Side-chain replacements in a minibinder against a bacterial restriction endonuclease

The target was a bacterial restriction endonuclease.

Target sequence: MDKDLQTTLATILSQYQNSFINKVYVDENEDYDILMNVFSLTPDMKRENRQYWGRELGMCWQLIVTRICQYTCDNFQPALKIDNDEPCDLIVGQYAIDTKYRIGSGDSGTLKKFRYYGNLLSNRGYIPTLLILRNDNLPAAIQACISGRWNILTGTASLDFIQQISGFDIKFFLESNAGKYAVRSNT

Starting binder sequence: MSEKYKQMSLEELIEEYRKLRDYLRENVPGLEKLPDDKESYTREDYVLFLEILYESREENLRR

A model of the two together, with the target as the first chain:
Amino acid sequence: MDKDLQTTLATILSQYQNSFINKVYVDENEDYDILMNVFSLTPDMKRENRQYWGRELGMCWQLIVTRICQYTCDNFQPALKIDNDEPCDLIVGQYAIDTKYRIGSGDSGTLKKFRYYGNLLSNRGYIPTLLILRNDNLPAAIQACISGRWNILTGTASLDFIQQISGFDIKFFLESNAGKYAVRSNT
Amino acid sequence: MSEKYKQMSLEELIEEYRKLRDYLRENVPGLEKLPDDKESYTREDYVLFLEILYESREENLRR
């Protein structure tokens, strides 16, 4: 086997070893949230495939927020791209809004990017605003976002903000639909 | 991850974090909202806090 190839492959393995060792995560707690209630999704069901549910609920949350703002806010703009970066999901007037379901993991480099994006948006005159549906987020991610001047709104505060800027009572809407979109048959 | 922080005790990390946080709250506009730490935070949390927040201090000193 080529000695140069073996060295290259070993370098790749070492890079990923360092990435895995430096990654921090905090397991999701057992609390229900407003989206779980809409879909009758239990903590046990999420535990079966946390990455799948986290990804899908994150996309669901982003789409809901984006559509509400798109239909209700005259000053709505879609995702902002700055050079090679997309630092937020949508713009409403002076608010540069990013959405997350939950931030459960990160490493030093990834978390510094949250800080970078917030400062990038602030330097352009926006108010960076991070809407996180869950309350149980990685503490270092919260610190990183604050250091990037993100206005961080979690749980109920994120729902209240959407109502404030859009006039749409998202909390009432989602609560009124609890259980109506169950994702698993009860037996 | 800084070799300096790997050699510090948890108590030393907490003290360094609190000094850095207090400096940033007072001297960097927009960082007044940096939160108090919680008893549940781990050693790894404090190392990450320091690595992330230290960059903000260095940027402020260059300005």

Every structure and binding outcome here was computed, not measured.

Variant 1. Changing leucine 53 to tryptophan, in the binder's second helix, brought a steep predicted decline in affinity from the starting design. Leu53 had only grazed target Gln143 and Ser147, and the variant could not be placed reliably on the target. The bulky indole may have lacked room.

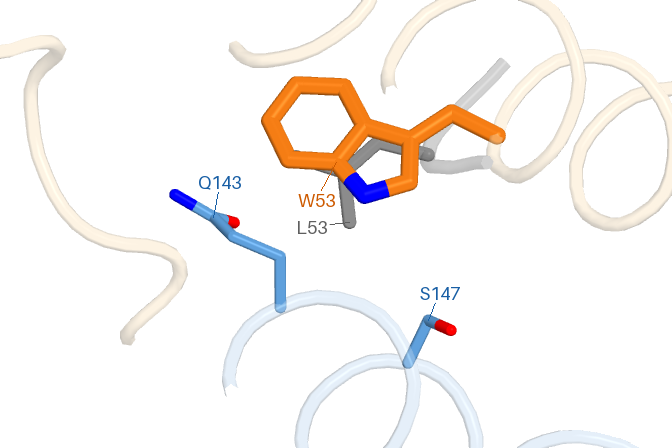
Leucine 53 to tryptophan, with the old side chain gray, the new one orange, and target Gln143 and Ser147 blue. The close-ups each come from a single predicted structure, whose polar contacts are dashed; the text counts only contacts that most of the models share.

Variant 2. With tyrosine 41 changed to arginine in its loop, the binder was predicted to bind far less strongly. Tyr41 had rested against target Pro139, whereas the variant found no convincing binding mode. Aromatic rings stack well on proline, and a flexible, charged chain was probably a poor substitute.

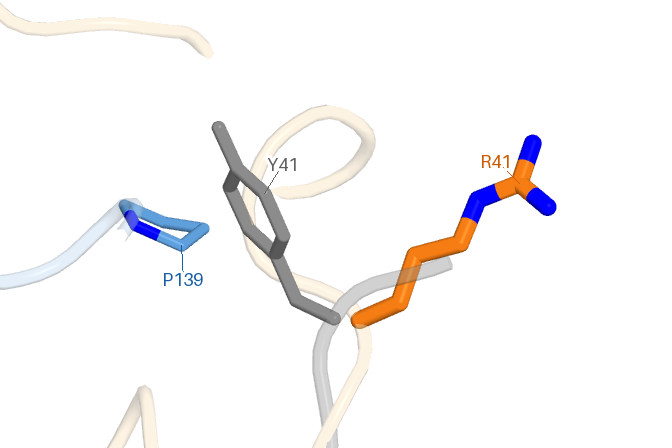
Tyrosine 41 to arginine, overlaid on the earlier pose beside target Pro139.

Variant 3. The expected effect of glycine 30 to methionine, leucine 48 to isoleucine and phenylalanine 49 to serine was severely detrimental. Gly30, in the loop, had been peripheral, but in the second helix Leu48 had contacted target Val24, Ser108, Leu111 and Ala140, and Phe49 had covered target Pro139, Ala140 and Gln143. No dependable complex emerged, plausibly because this largely nonpolar patch was disrupted.

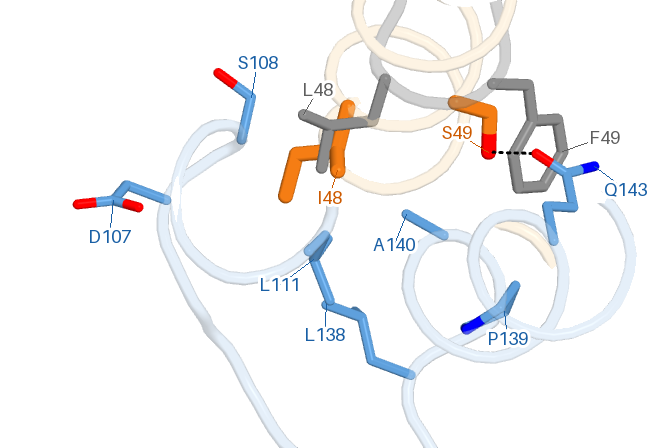
Leucine 48 to isoleucine and phenylalanine 49 to serine, with target residues including Leu111, Pro139 and Ala140.

Variant 4. The complex carrying proline 29 to leucine and leucine 31 to phenylalanine was modelled as much weaker than the starting one. In the binder's loop, Pro29 had brushed target Arg149 and Leu31 had leaned on target Ser147. The variant's placement was uncertain; either losing proline's rigidity or adding a ring might have reshaped the loop.

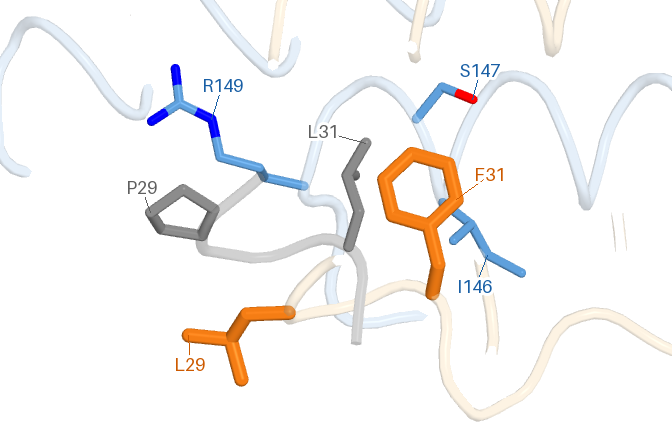
Proline 29 to leucine and leucine 31 to phenylalanine, with target Ile146, Ser147 and Arg149.

Variant 5. Modelled with tyrosine 41 to leucine, aspartate 45 to tyrosine and isoleucine 52 to glutamate, the binder seemed far weaker. Asp45 had lacked a steady partner, but Tyr41 had met target Pro139, and Ile52, in the second helix, had nestled among target Leu111, Ala140 and Ala144. The cost of burying a carboxylate there may explain why no reliable arrangement appeared, although that replacement was not isolated.

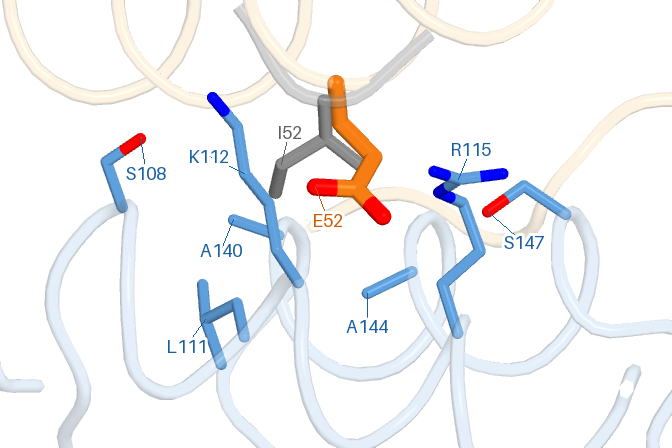
Isoleucine 52 to glutamate, overlaid on the earlier pose near target Leu111, Ala140 and Ala144.

Variant 6. Following leucine 34 to glutamate and glutamate 59 to lysine, the binder was expected to hold much less tightly. Loop residue Leu34 had lain against target Ile146, and Glu59, in the second helix, had formed a salt bridge with target Arg115. The variant had no clear placement, perhaps because it set a charge against a nonpolar partner and a cation against a cation.

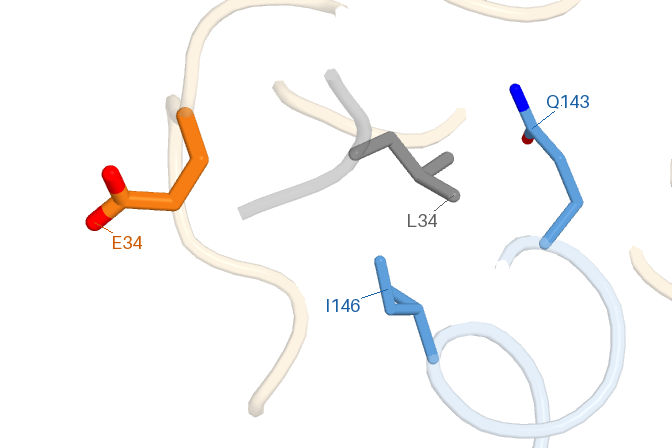
Leucine 34 to glutamate, overlaid on the earlier pose with target Gln143 and Ile146.

Variant 7. Changing serine 56 to aspartate gave a large predicted improvement over the starting design. Ser56, in the second helix, had scarcely reached target Arg115 and Ser147; Asp56 made a salt bridge to the former and a hydrogen bond to the latter, suggesting that a short carboxylate suited both. Elsewhere, the binder gained contacts with target Arg149 and Asp107, while its Tyr17 and Pro35 released target Gln143. This became the best design so far.

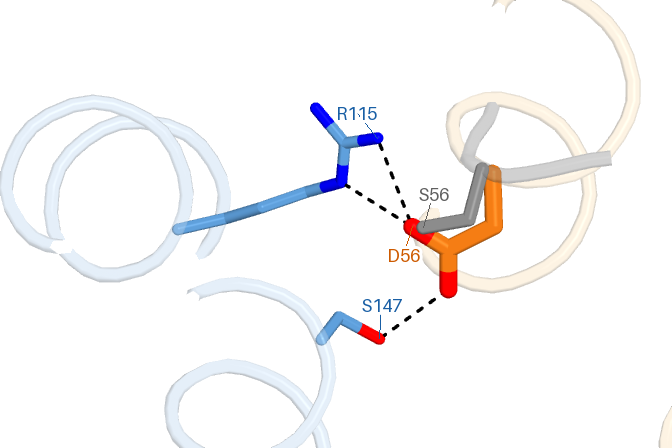
Serine 56 to aspartate, with target Arg115 and Ser147.

Variant 8. When glutamate 55 was changed to glutamine, the Asp56 design was predicted to bind far less strongly. The amide still lay against target Lys112 and Arg115 but lost the salt bridge to Lys112, and binder Leu31 shifted from target Arg149 to Ile146. Negative charge beside this basic pair apparently mattered in this background.

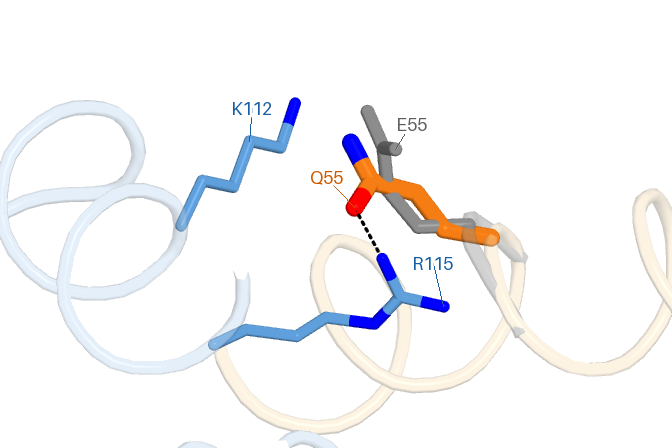
Glutamate 55 to glutamine, with target Lys112 and Arg115.

Variant 9. The computed effect of leucine 31 to alanine with glutamate 55 to lysine was strongly detrimental. No trustworthy complex was obtained. Alanine shortened a side chain that had touched target Ser147 and Arg149, and lysine brought positive charge toward target Lys112 and Arg115; either could have been responsible.

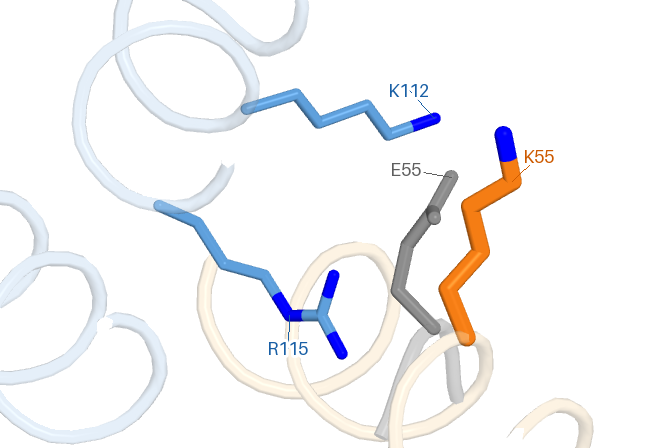
Glutamate 55 to lysine, overlaid on the earlier pose with target Lys112 and Arg115.

Variant 10. With lysine 33 to leucine, leucine 34 to arginine and glutamate 44 to phenylalanine, the predicted complex was much less tight than that of the best design so far. Leu33 and Phe44 made only glancing contact, while Arg34 spread from target Ile146 across Pro139, Ile142 and Gln143. Binder Pro29 and Leu31, however, let go of target Arg149, and binder Phe49 lost a backbone hydrogen bond to target Gln143. The new contacts seemingly failed to repay those losses.

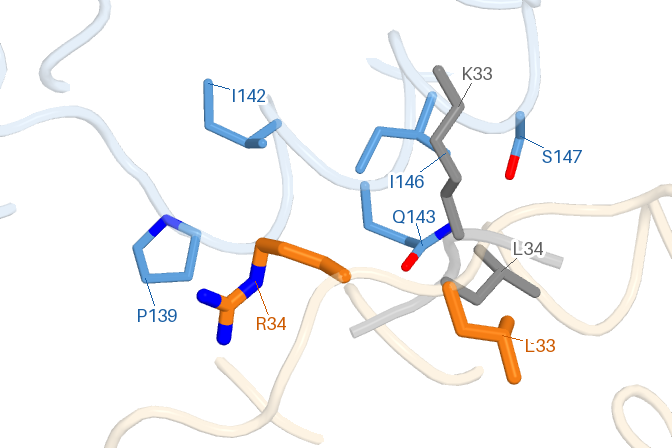
Leucine 34 to arginine and lysine 33 to leucine, with target Pro139, Ile142, Gln143, Ile146 and Ser147.

Variant 11. Modelled with leucine 34 to glycine, aspartate 45 to serine and glutamate 59 to glutamine, the binder appeared much weaker. It could not be positioned with confidence. Asp45 had only skimmed target Val24, so the likelier causes were removal of the side chain against target Ile146 and of the charge paired with target Arg115.

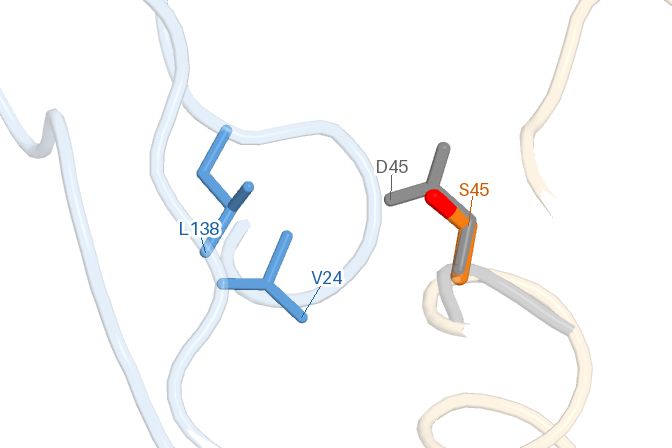
Aspartate 45 to serine, overlaid on the earlier pose with target Val24 and Leu138.

Variant 12. Following lysine 38 to glutamate, binding was expected to be far less tight. Neither residue at this loop position steadily touched the target. Binder Leu48, Phe49 and Ile52 lost contacts while Tyr17, Leu31 and Pro35 gained some, but these shifts did not clearly explain the decline.

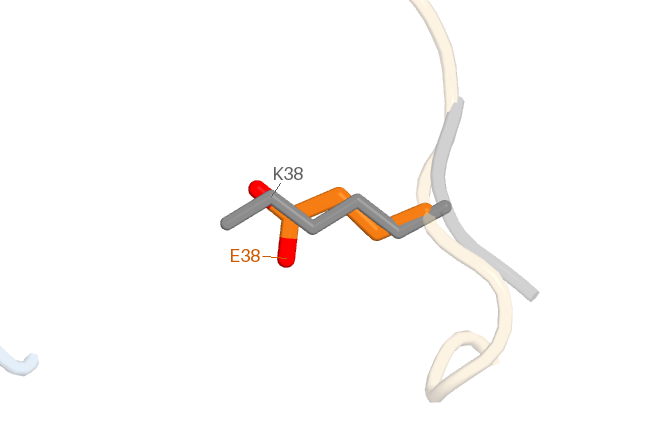
Lysine 38 to glutamate, with no target residue close enough to draw.

Variant 13. Changing leucine 31 to valine, leucine 34 to valine and aspartate 56 to phenylalanine caused a sharp predicted decline from the best design so far. No credible binding mode remained. Phenylalanine could not reproduce the polar bonds to target Arg115 and Ser147, and the shorter valines may have loosened the loop.

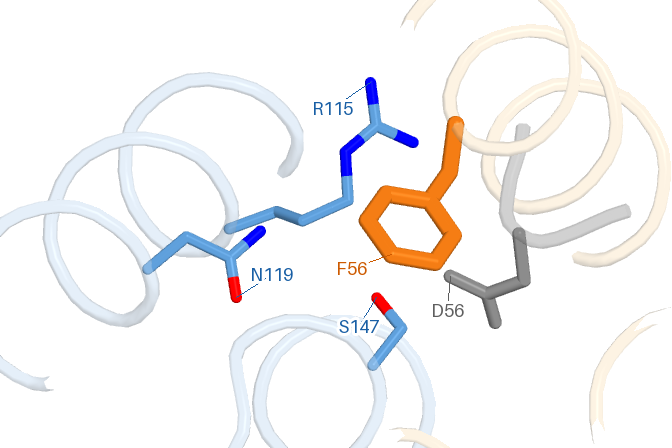
Aspartate 56 to phenylalanine, with target Arg115, Asn119 and Ser147.

Variant 14. Given glutamate 44 to lysine and glutamate 55 to glutamine, the binder was predicted to bind more strongly. Glu44, in the second helix, had hardly met target Val24; Lys44 settled against it and hydrogen-bonded to the backbone of target Ile21. Gln55 again touched target Lys112 and Arg115 without a salt bridge. Since Gln55 alone had fared badly in variant 8, the gain pointed to Lys44, whose long chain offered both nonpolar surface and a hydrogen-bond donor. Both replacements were carried forward.

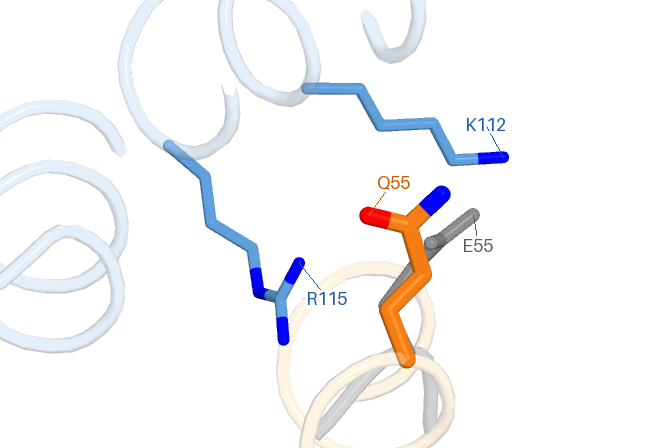
Glutamate 55 to glutamine, shown beside target Lys112 and Arg115.

Variant 15. The expected effect of leucine 48 to isoleucine was detrimental. Leu48 had reached target Val24, Asp107, Ser108, Leu111 and Ala140, whereas Ile48 retained only Val24. The side chains are isomers, so the loss probably reflected shape, with isoleucine branching too near the backbone to fill the site.

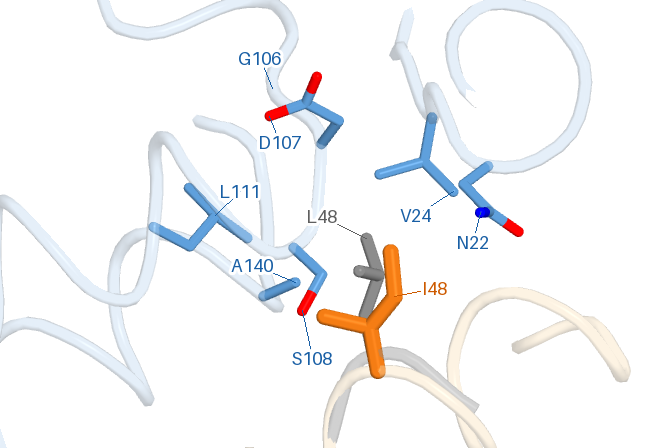
Leucine 48 to isoleucine, with target residues including Val24, Asp107, Ser108, Leu111 and Ala140.

Variant 16. The complex carrying tyrosine 17 to phenylalanine, glycine 30 to tryptophan and asparagine 60 to histidine was computed to be tighter than that of the best design so far. Where Gly30 had made only faint contact, Trp30 lay against target Arg149, a pairing suited to cation–π attraction. Binder position 17, in the first helix, stayed marginal to target Gln143, and position 60 still lacked steady contact. Tryptophan was the plausible contributor but was not tested alone. All three replacements were kept.

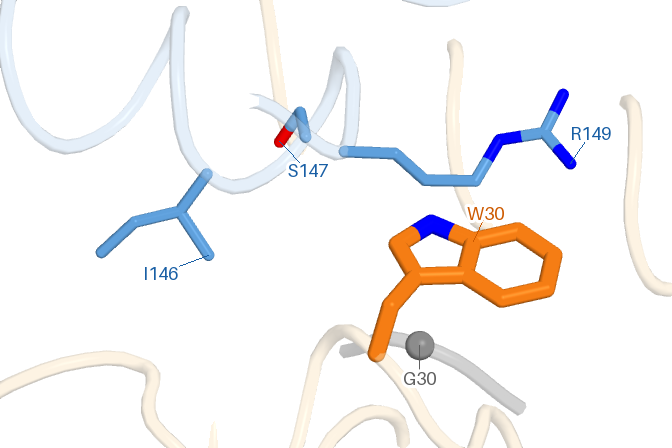
Glycine 30 to tryptophan, with target Ile146, Ser147 and Arg149.

Variant 17. Modelled with leucine 31 to tyrosine, glutamine 55 to glutamate and aspartate 56 to glutamate, the binder seemed far weaker. It found no reliable position. Glutamate at 55 had been accommodated earlier, so suspicion fell on tyrosine crowding target Ile146 and Ser147, or on the longer acid at 56 overshooting target Arg115 and Ser147.

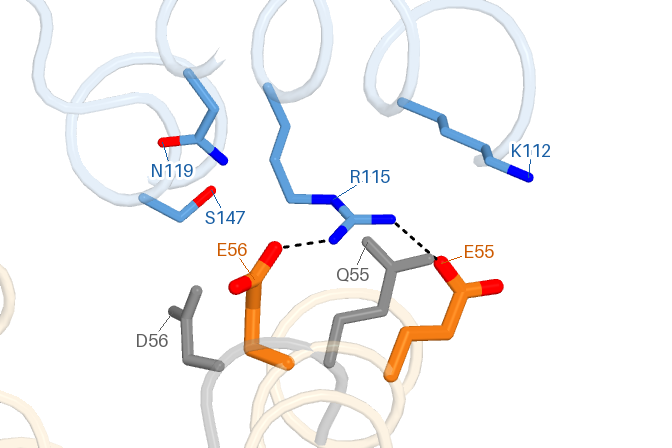
Aspartate 56 to glutamate and glutamine 55 to glutamate, with target Lys112, Arg115, Asn119 and Ser147.

The best design overall was variant 16, which carried Phe17, Trp30, Lys44, Gln55, Asp56 and His60. Its interface was modelled with confidence, and it was predicted to bind far better than the starting design.

Final binder sequence: MSEKYKQMSLEELIEEFRKLRDYLRENVPWLEKLPDDKESYTRKDYVLFLEILYQDREEHLRR

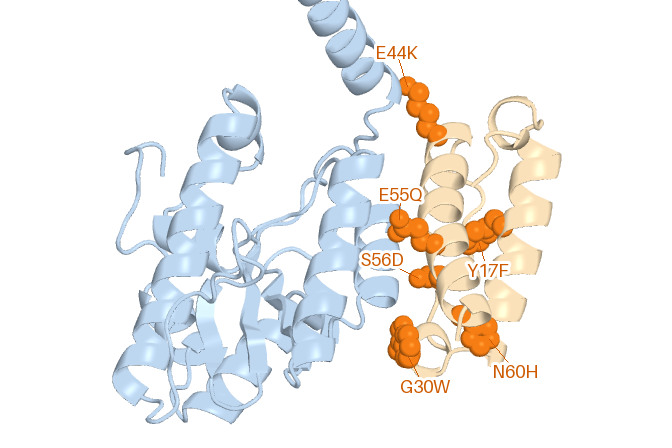
The final complex, with the target pale blue, the binder pale orange and side chains differing from the start as orange spheres.

The predictions favored a nonpolar center on the binder's second helix, with Leu48, Phe49 and Ile52 covering target Val24, Leu111, Pro139, Ala140 and Ala144. Even isoleucine fell short at position 48. Polar groups flanked this center: binder Lys44 reached the backbone of target Ile21, Glu51 met target Ser108, and Asp56 and Glu59 paired with target Arg115. The short acid at 56 gave the clearest gain, while glutamine at 55 succeeded only alongside Lys44. In the binder's loop, the favored design set leucines 31 and 34 against target Ile146, and aromatic rings at 30 and 41 against target Arg149 and Pro139, respectively.

The predictions disfavored tryptophan at binder position 53, arginine at 41 and, for unclear reasons, glutamate at 38. Less certainly, because the replacements came in combinations, they argued against replacing the loop leucines, putting polar residues in the nonpolar center, or facing target Lys112 and Arg115 with positive charge.